# Binding an acyl carrier protein with a nanobody: a walk through the trials

## The target and the starting design

Our target was the acyl carrier protein from Nocardioides, a member of the family that carries growing acyl chains between enzymes. The chain we worked with may be one domain of a longer protein.

Target sequence: MTSAPHDDVHADIAELLAQIIEVPVSEITPQARFVEDLAVDSLSLLELVIGIEERFGVVIPDSEVIGLVRVEDATTYVVRAAV

The binder was a nanobody, a single antibody domain that grips mainly through three loops, CDR1 to CDR3.

Starting design: QVQLVETGGGLVQAGGSLRLSCVASGGTISTYDVGWFRQAPGKERDFVAGINSNGGRTYYQDSVKGRFTISRDNAKNTVYLQMNSLKPEDTAVYYCKAFTILSDGGLELIQVWGRGTLVTVSS

This is the structural model for those sequences.
Amino acid sequence: MTSAPHDDVHADIAELLAQIIEVPVSEITPQARFVEDLAVDSLSLLELVIGIEERFGVVIPDSEVIGLVRVEDATTYVVRAAV
Amino acid sequence: QVQLVETGGGLVQAGGSLRLSCVASGGTISTYDVGWFRQAPGKERDFVAGINSNGGRTYYQDSVKGRFTISRDNAKNTVYLQMNSLKPEDTAVYYCKAFTILSDGGLELIQVWGRGTLVTVSS
């Protein structure tokens, strides 16, 4: 299986988020919605965005943060931005 | 519609202190999380500190931990940034930003920025 950038990026994002909201990383699935499924608040989302930018060397503008509904949305953004 | 004004910037020597204020008008700040950000000349805007709406949780960038304190007084519609042990590297325009998530069918982010206040730290 050779989807390494996407799967690796998801794993890193899931680890970051699990630490921020203090849940097992197994709860952070690609399909999980930040607000409805994981109860992420706006300060926690900001912490995640900052962590992603630092970990992956990317910039996530405010206009893109609005589109982050599911964990996989963040993964997709990072994969695209790292190219 | 909430509007934000930052005050308290100025010139200070290294090792000194300043307190910034982010004053809201046109609405209450009490339902918003608030963050302080800064932008040095030639650099991107960088996160400094954040505080949730009820003040129970704060988050700081590593470079300011132990030196800066974010706080809020919702009765005065104001968020503060106490900056101690200032360094020349802290020189920047400081912005406050109010934000929240409106979850009525998805993640929506309402973001309101202030106009900025200049902090200059001389060596």

Residues are numbered sequentially along each chain shown, not by an antibody scheme. Structures and binding outcomes alike were computed here, and none of them was measured.

In its modelled pose, the starting nanobody sat on a target surface where greasy residues (V35, L43, L45, L46, I50, V65, I66) lay among acids (D41, E47, D62). Binder F37 and F47, from the framework, packed against target L46, and F47 also reached I50. From CDR1, D33 hydrogen-bonded to S42 and to the backbone of L43, though its negative charge lay close to that of D41. In CDR2, R57 met D41 and E47. CDR3 supplied K97, paired with D62, and a greasy row of F99, I101, L107 and L109.

Each trial below changed the best design so far, which I call the template.

## Trial 1: G to E at position 106

G106 sat in CDR3 and had no steady contact with the target. The replacement gave it a long, negatively charged side chain. Its effect on binding was predicted to be neutral, so the template stayed as it was. E106 found no steady partner either, and nearby L107 lost its packing on target V35. A side chain that meets nothing probably has little to offer.

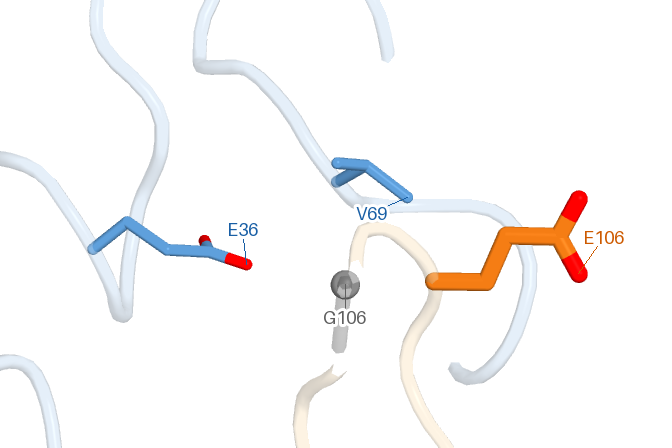
Close-up of G106E, with the old side chain in gray, the new one in orange and target residues E36 and V69 in blue. Here and below, any dashes link polar atoms that lie close in one sampled model; the discussion ignores those that don't recur across predictions.

## Trial 2: R to K at position 57

R57, in CDR2, formed salt bridges with target D41 and E47, packed on L43 and hydrogen-bonded to S44. Lysine keeps the positive charge on a different head group. Versus the template, K57 was predicted to bind worse, and it was dropped. The model gave no reliable pose for the variant, so its contacts can't be read. Charge alone was apparently not enough; arginine's broader head group, with more hydrogen-bonding capacity, may have mattered.

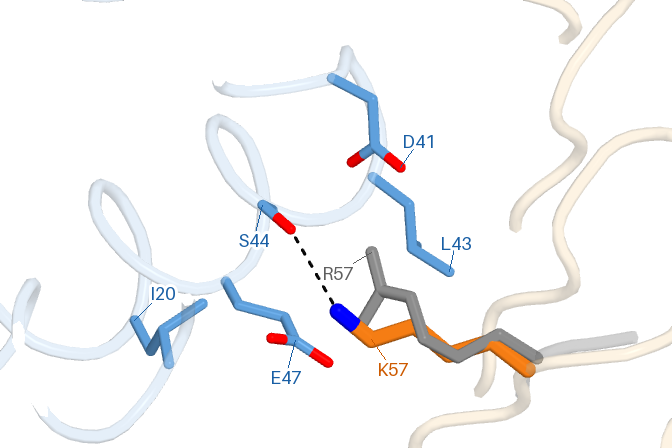
Close-up of R57K, with target residues I20, D41, L43, S44 and E47.

## Trial 3: N to S at 52, T to I at 100, I to L at 101, Q to P at 111

Of these residues, I101 packed on target V35 and S42, and Q111 packed on D62. N52 only brushed L43, and T100 only brushed S42. For the four replacements together, the predicted outcome was a loss of affinity, and the template was kept. No dependable pose came back, and the set can't tell us which replacement did the harm.

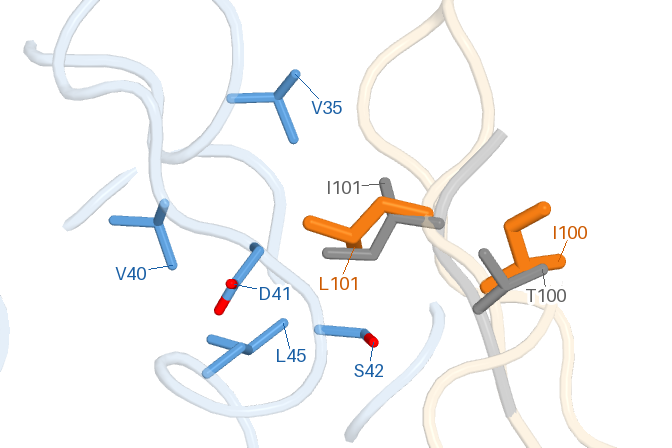
Close-up of I101L and T100I, with target residues V35, V40, D41, S42 and L45.

## Trial 4: R to Y at position 57

Back to R57, with its salt bridges to D41 and E47, its packing on L43 and its hydrogen bond to S44. Tyrosine offers an aromatic ring and a hydroxyl, but no positive charge. Y57 in the binder was likely a poorer binder than the template, and it went no further. The pose was again too uncertain to interpret. The likely reason is that a neutral ring cannot answer two acids.

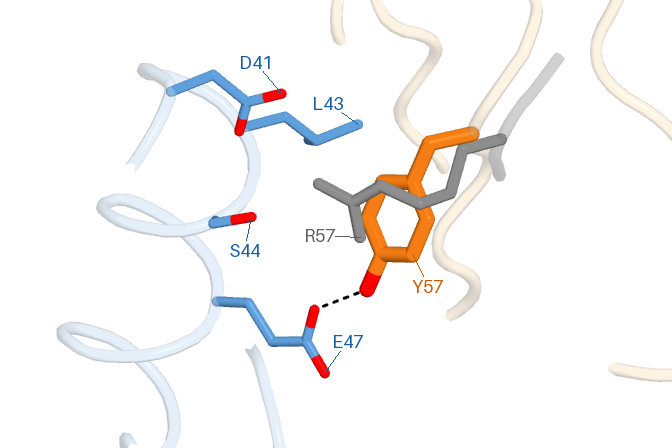
Close-up of R57Y, with target residues D41, L43, S44 and E47.

## Trial 5: I to V at 51, R to V at 57, F to R at 99, T to S at 100

This set took away R57 and its acid contacts, and it put a charge in place of F99, which packed on target S42, L43 and L46. I51 and T100 had made only glancing contact, with L43 and S42. The combined effect on binding was predicted to be strongly negative, and the template stood. With no trustworthy pose, blame can't be divided, though losing a charge at 57 while placing one against greasy L43 and L46 plausibly hurt.

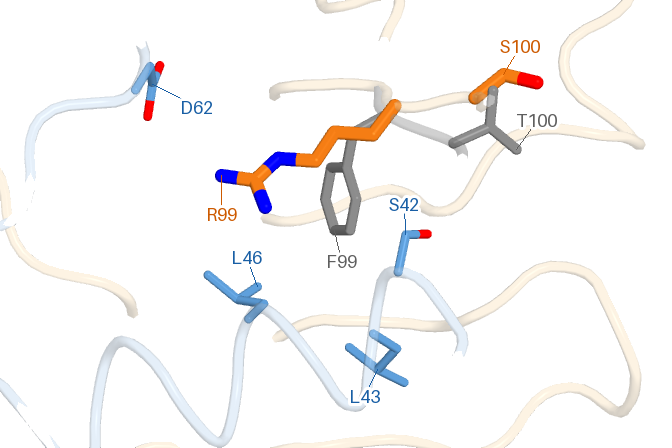
Close-up of F99R and T100S, the variant laid onto the earlier design's pose, with target residues S42, L43, L46 and D62.

## Trial 6: I to D at position 101

I101, in CDR3, packed on target V35 and S42. Aspartate is smaller, polar and negatively charged. Versus the template, D101 was predicted to bind worse, and I101 stayed. The modelled pose was not dependable. Still, a negative charge in a spot near V35 and the acid D41 would be expected to fit badly.

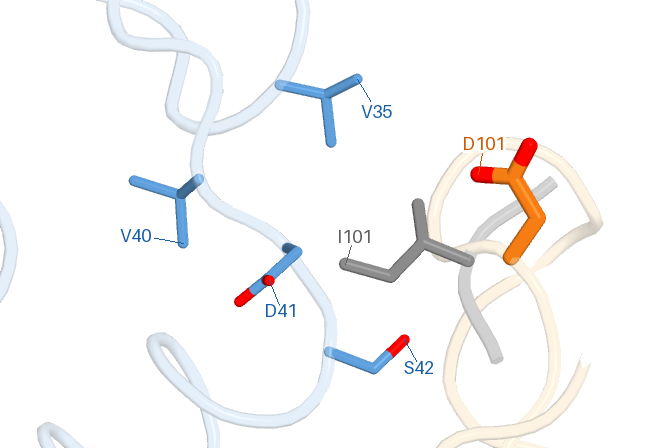
Close-up of I101D, with target residues V35, V40, D41 and S42.

## Trial 7: D to M at 33, I to D at 51, R to M at 57, L to T at 109

D33 held S42 and the backbone of L43 through hydrogen bonds, while R57 held D41, E47, L43 and S44. L109 packed on V65 and I66, and I51 barely met L43. For this set, the predicted outcome was a large loss of affinity, so none of it was carried forward. The model settled on no clear pose. The set removed polar and greasy contacts at once, so the loss has no single owner.

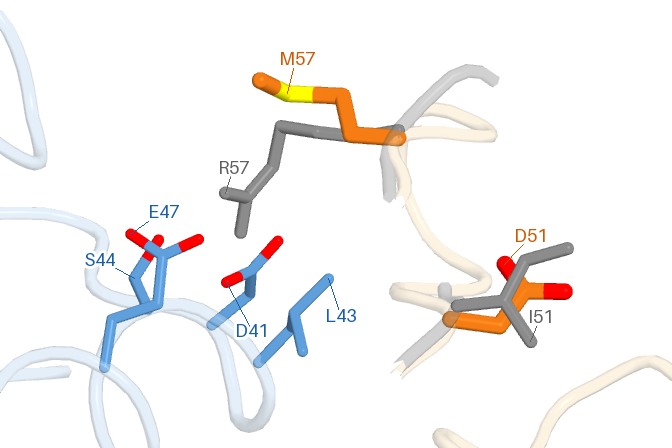
Close-up of R57M and I51D, the variant laid onto the earlier design's pose, with target residues D41, L43, S44 and E47.

## Trial 8: G to N at 50, R to N at 57, S to T at 103, L to V at 109

R57 and L109 again gave up their roles, against the acids and against V65 and I66. G50 and S103 had only grazed L43 and V35. The four-part variant was likely a much poorer binder than the template, which remained in place. Its pose could not be trusted. Asparagine is polar but uncharged, so the missing positive charge at 57 is a reasonable suspect, though not an isolated one.

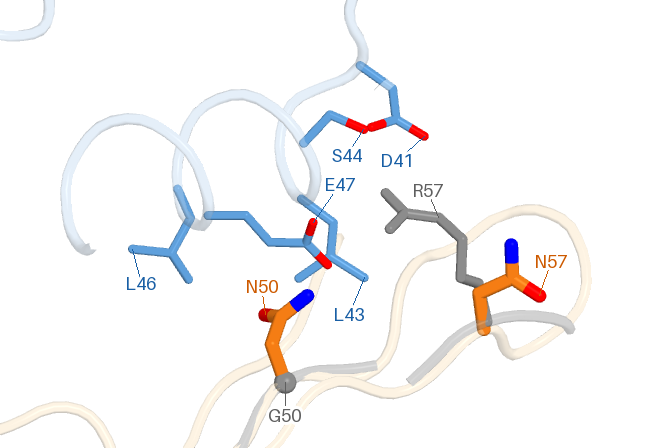
Close-up of R57N and G50N, the variant laid onto the earlier design's pose, with target residues D41, L43, S44, L46 and E47.

## Trial 9: I to L at position 101

This replacement had appeared once before, in company; here it stood alone. I101 packed on V35 and S42, and leucine is equally greasy but branches differently. The effect on binding was predicted to be positive, and L101 joined the template. L101 now packed on D41, S42 and L45. The backbone of F99 gained a hydrogen bond to S42, and L107 moved from V35 to I66, while F37 lost L46 and L109 lost V65. Leucine's shape probably suited this greasy patch better. The loss in Trial 3 therefore likely came from its other replacements, or from the combination.

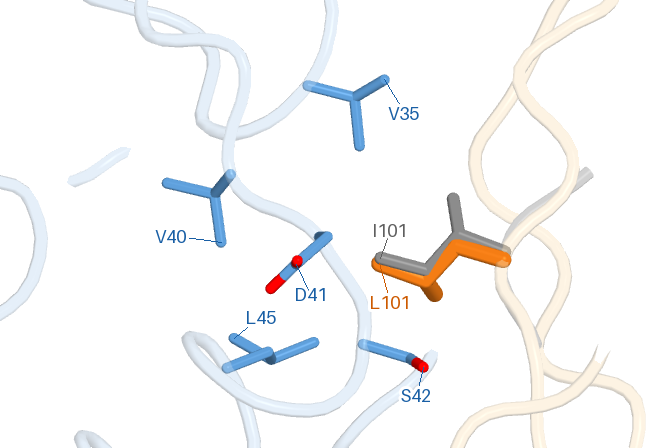
Close-up of I101L, with target residues V35, V40, D41, S42 and L45.

## Trial 10: L to T at position 102

L102, the next CDR3 residue, had no steady contact. Threonine is smaller and more polar. Versus the template, T102 was predicted to bind better, and it was carried forward. T102 packed on I66, and the whole pose shifted: F37 regained L46, F47 reached E47 and L101 regained V35. D33 lost its packing on L43 and its hydrogen bond to that residue's backbone, but also its closeness to D41. With so much moving, the gain can't be pinned to one contact.

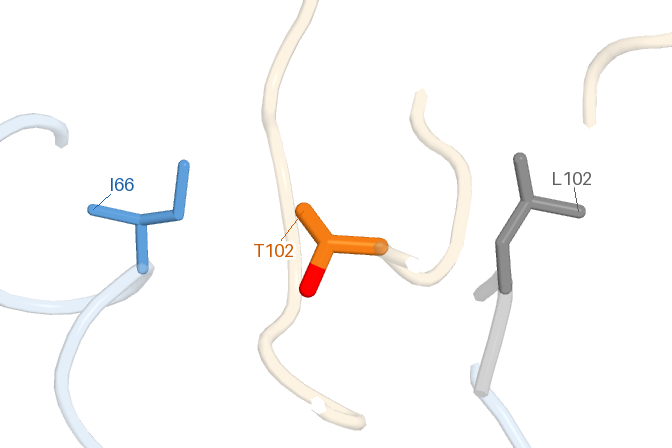
Close-up of L102T, with target residue I66.

## Trial 11: F to A at 99, T to S at 102, G to F at 105, L to P at 107

In the shifted pose, F99 packed on S42, L43 and L46, and T102 on I66. L107 packed on S42, L45, L46 and V65 and shared a backbone hydrogen bond with I66, while G105 lightly touched V35, L45, L68 and V69. The predicted outcome for the set was a large loss of affinity, and the template was unchanged. No usable pose emerged. Proline cannot donate a backbone hydrogen bond and alanine fills little space, so either could have contributed.

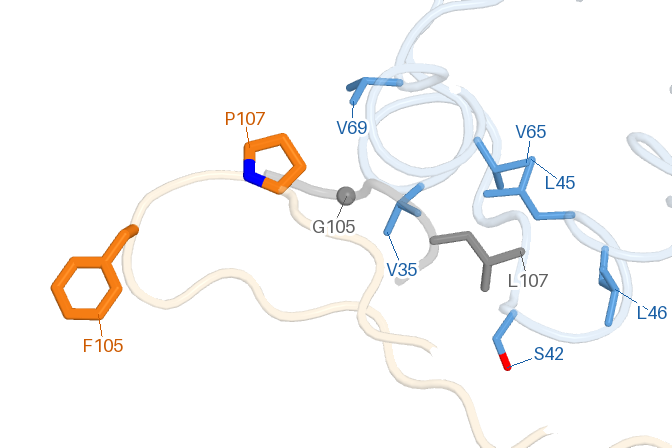
Close-up of L107P and G105F, the variant laid onto the earlier design's pose, with target residues V35, S42, L45, L46, V65 and V69.

## Trial 12: G to A at 50, F to L at 99, D to G at 104, Q to H at 111

F99 packed on S42, L43 and L46. The others made only light contact: G50 with L43, D104 with V69 and Q111 with D62. The combined variant was likely a better binder than the template, and all four replacements were kept. L99 packed on L46 alone, A50 brushed L43 and L46, G104 still grazed V69 and H111 met nothing steadily. D33 regained its hydrogen bond to the backbone of L43, while F47 let go of E47. These contacts don't clearly explain the gain, and no single replacement can claim it.

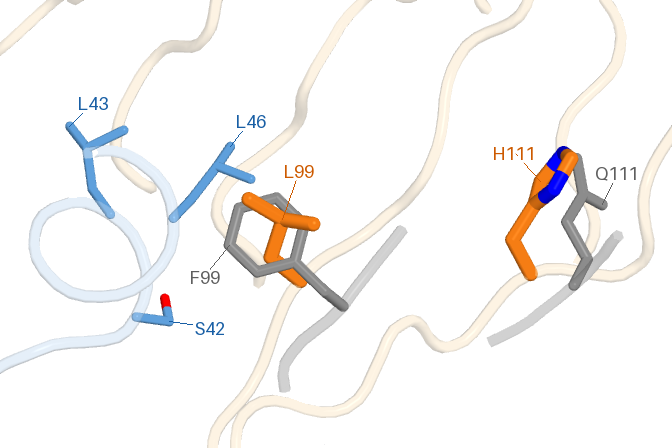
Close-up of F99L and Q111H, with target residues S42, L43 and L46.

## Trial 13: Y to K at position 59

Y59, in CDR2, packed on target E47 and I50. Lysine brings a positive charge towards E47 but gives up the ring. The effect on binding was predicted to be negative, so Y59 stayed. K59 did form a salt bridge with E47 and still packed there, but it lost I50; elsewhere, L109 gained V65. Losing the aromatic surface probably cost more than the new charge pair returned.

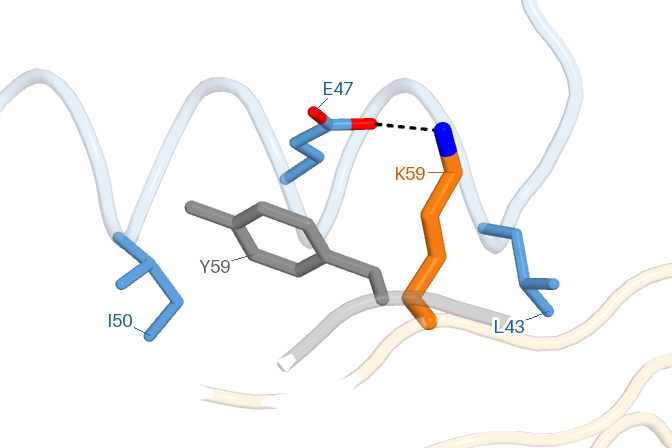
Close-up of Y59K, with target residues L43, E47 and I50.

## Trial 14: N to S at position 52

N52, also in CDR2, only skimmed L43. Serine is smaller and still polar. Versus the template, S52 was predicted to bind about equally well, and N52 was retained. S52 skimmed L43 in the same way, which fits a position at the edge of the contact.

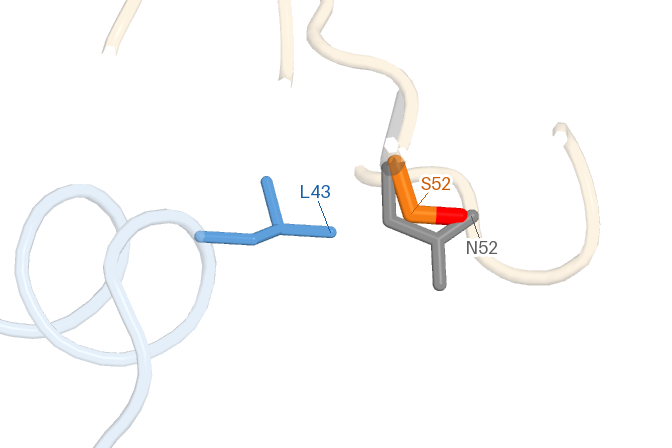
Close-up of N52S, with target residue L43.

## Trial 15: L to K at 101, G to Q at 105, L to E at 107, L to V at 109

L101 packed on V35, D41 and S42, L107 on S42, L45, L46 and V65, and L109 on D62. G105 made light contact only. For the set, the predicted outcome was a large loss of affinity, and the template held. K101 merely grazed D41 and S42, Q105 and E107 found no steady contact, and V109 just touched I66. T102 and E108 also lost I66. Charged side chains probably fit poorly where leucines had met a greasy surface.

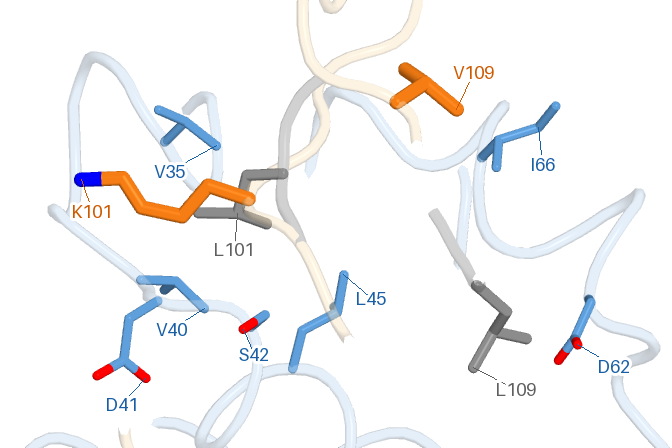
Close-up of L101K and L109V, with target residues V35, V40, D41, S42, L45, D62 and I66.

## Trial 16: A to Y at 50, N to L at 52, S to N at 103, G to M at 106

A50 brushed L43 and L46, N52 brushed L43, and G106 lightly touched I66, L68 and V69. S103 had no steady contact. The combined variant was likely a much poorer binder than the template, and it was set aside. The model offered no pose worth reading. Bulky side chains at 50 and 106 may have crowded a close fit, but the set leaves that open.

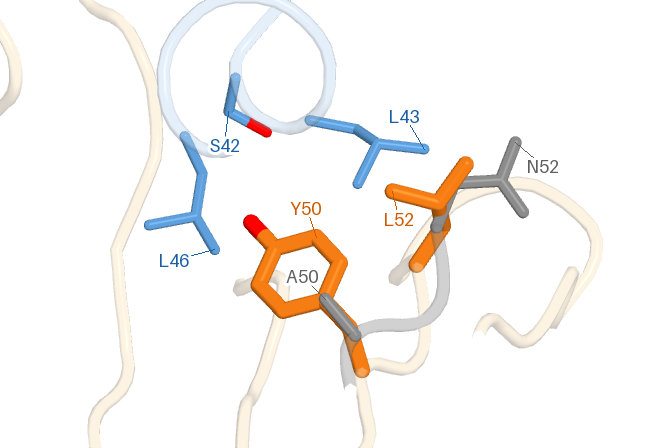
Close-up of A50Y and N52L, with target residues S42, L43 and L46.

## The best design

The best design overall was the template set in Trial 12, which also carried L101 from Trial 9 and T102 from Trial 10. It was predicted to bind far better than the starting design, with moderate confidence in its modelled interface.

Final design: QVQLVETGGGLVQAGGSLRLSCVASGGTISTYDVGWFRQAPGKERDFVAAINSNGGRTYYQDSVKGRFTISRDNAKNTVYLQMNSLKPEDTAVYYCKALTLTSGGGLELIHVWGRGTLVTVSS

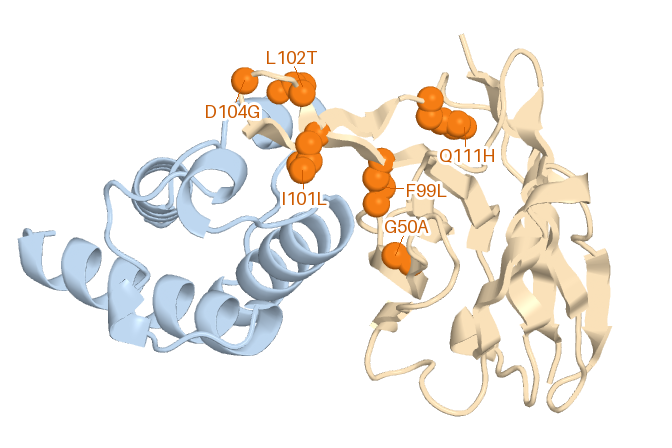
The whole final complex, with the target in pale blue, the binder in pale orange and the side chains that differ from the start as orange spheres.

## What this target wants from a binder

The predictions favored a positive charge facing the target's acids, above all arginine at binder position 57, near D41, L43 and S44. Lysine and tyrosine each lost there on their own, and valine, methionine and asparagine appeared only in losing sets. In the final model, K97 paired with D62, and framework R45 with E53 and D62; neither was tested by replacement.

For the greasy surface, the predictions favored leucine at 101. Aspartate lost there alone, and lysine lost as part of a set. Leucine also looked worth keeping at 107 and 109, where every replacement came in a losing set, so that advice is softer. At 99, leucine arrived with a winning set, while arginine and alanine came with losing ones, which hints at a mid-sized greasy side chain. Threonine at 102 was favored on its own evidence.

At 59, the predictions favored tyrosine's ring over lysine's charge, a reminder that a new salt bridge need not repay lost packing. D33, with its hydrogen bonds to S42 and the backbone of L43, seemed worth keeping, though it was changed only once, in company.

At the edges, serine at 52 and glutamate at 106 changed little. Position 50 accepted alanine within a winning set, while asparagine and tyrosine there belonged to losing ones, so small looks safer. What the predictions most clearly advised against was giving up arginine at 57 or placing a negative charge at 101.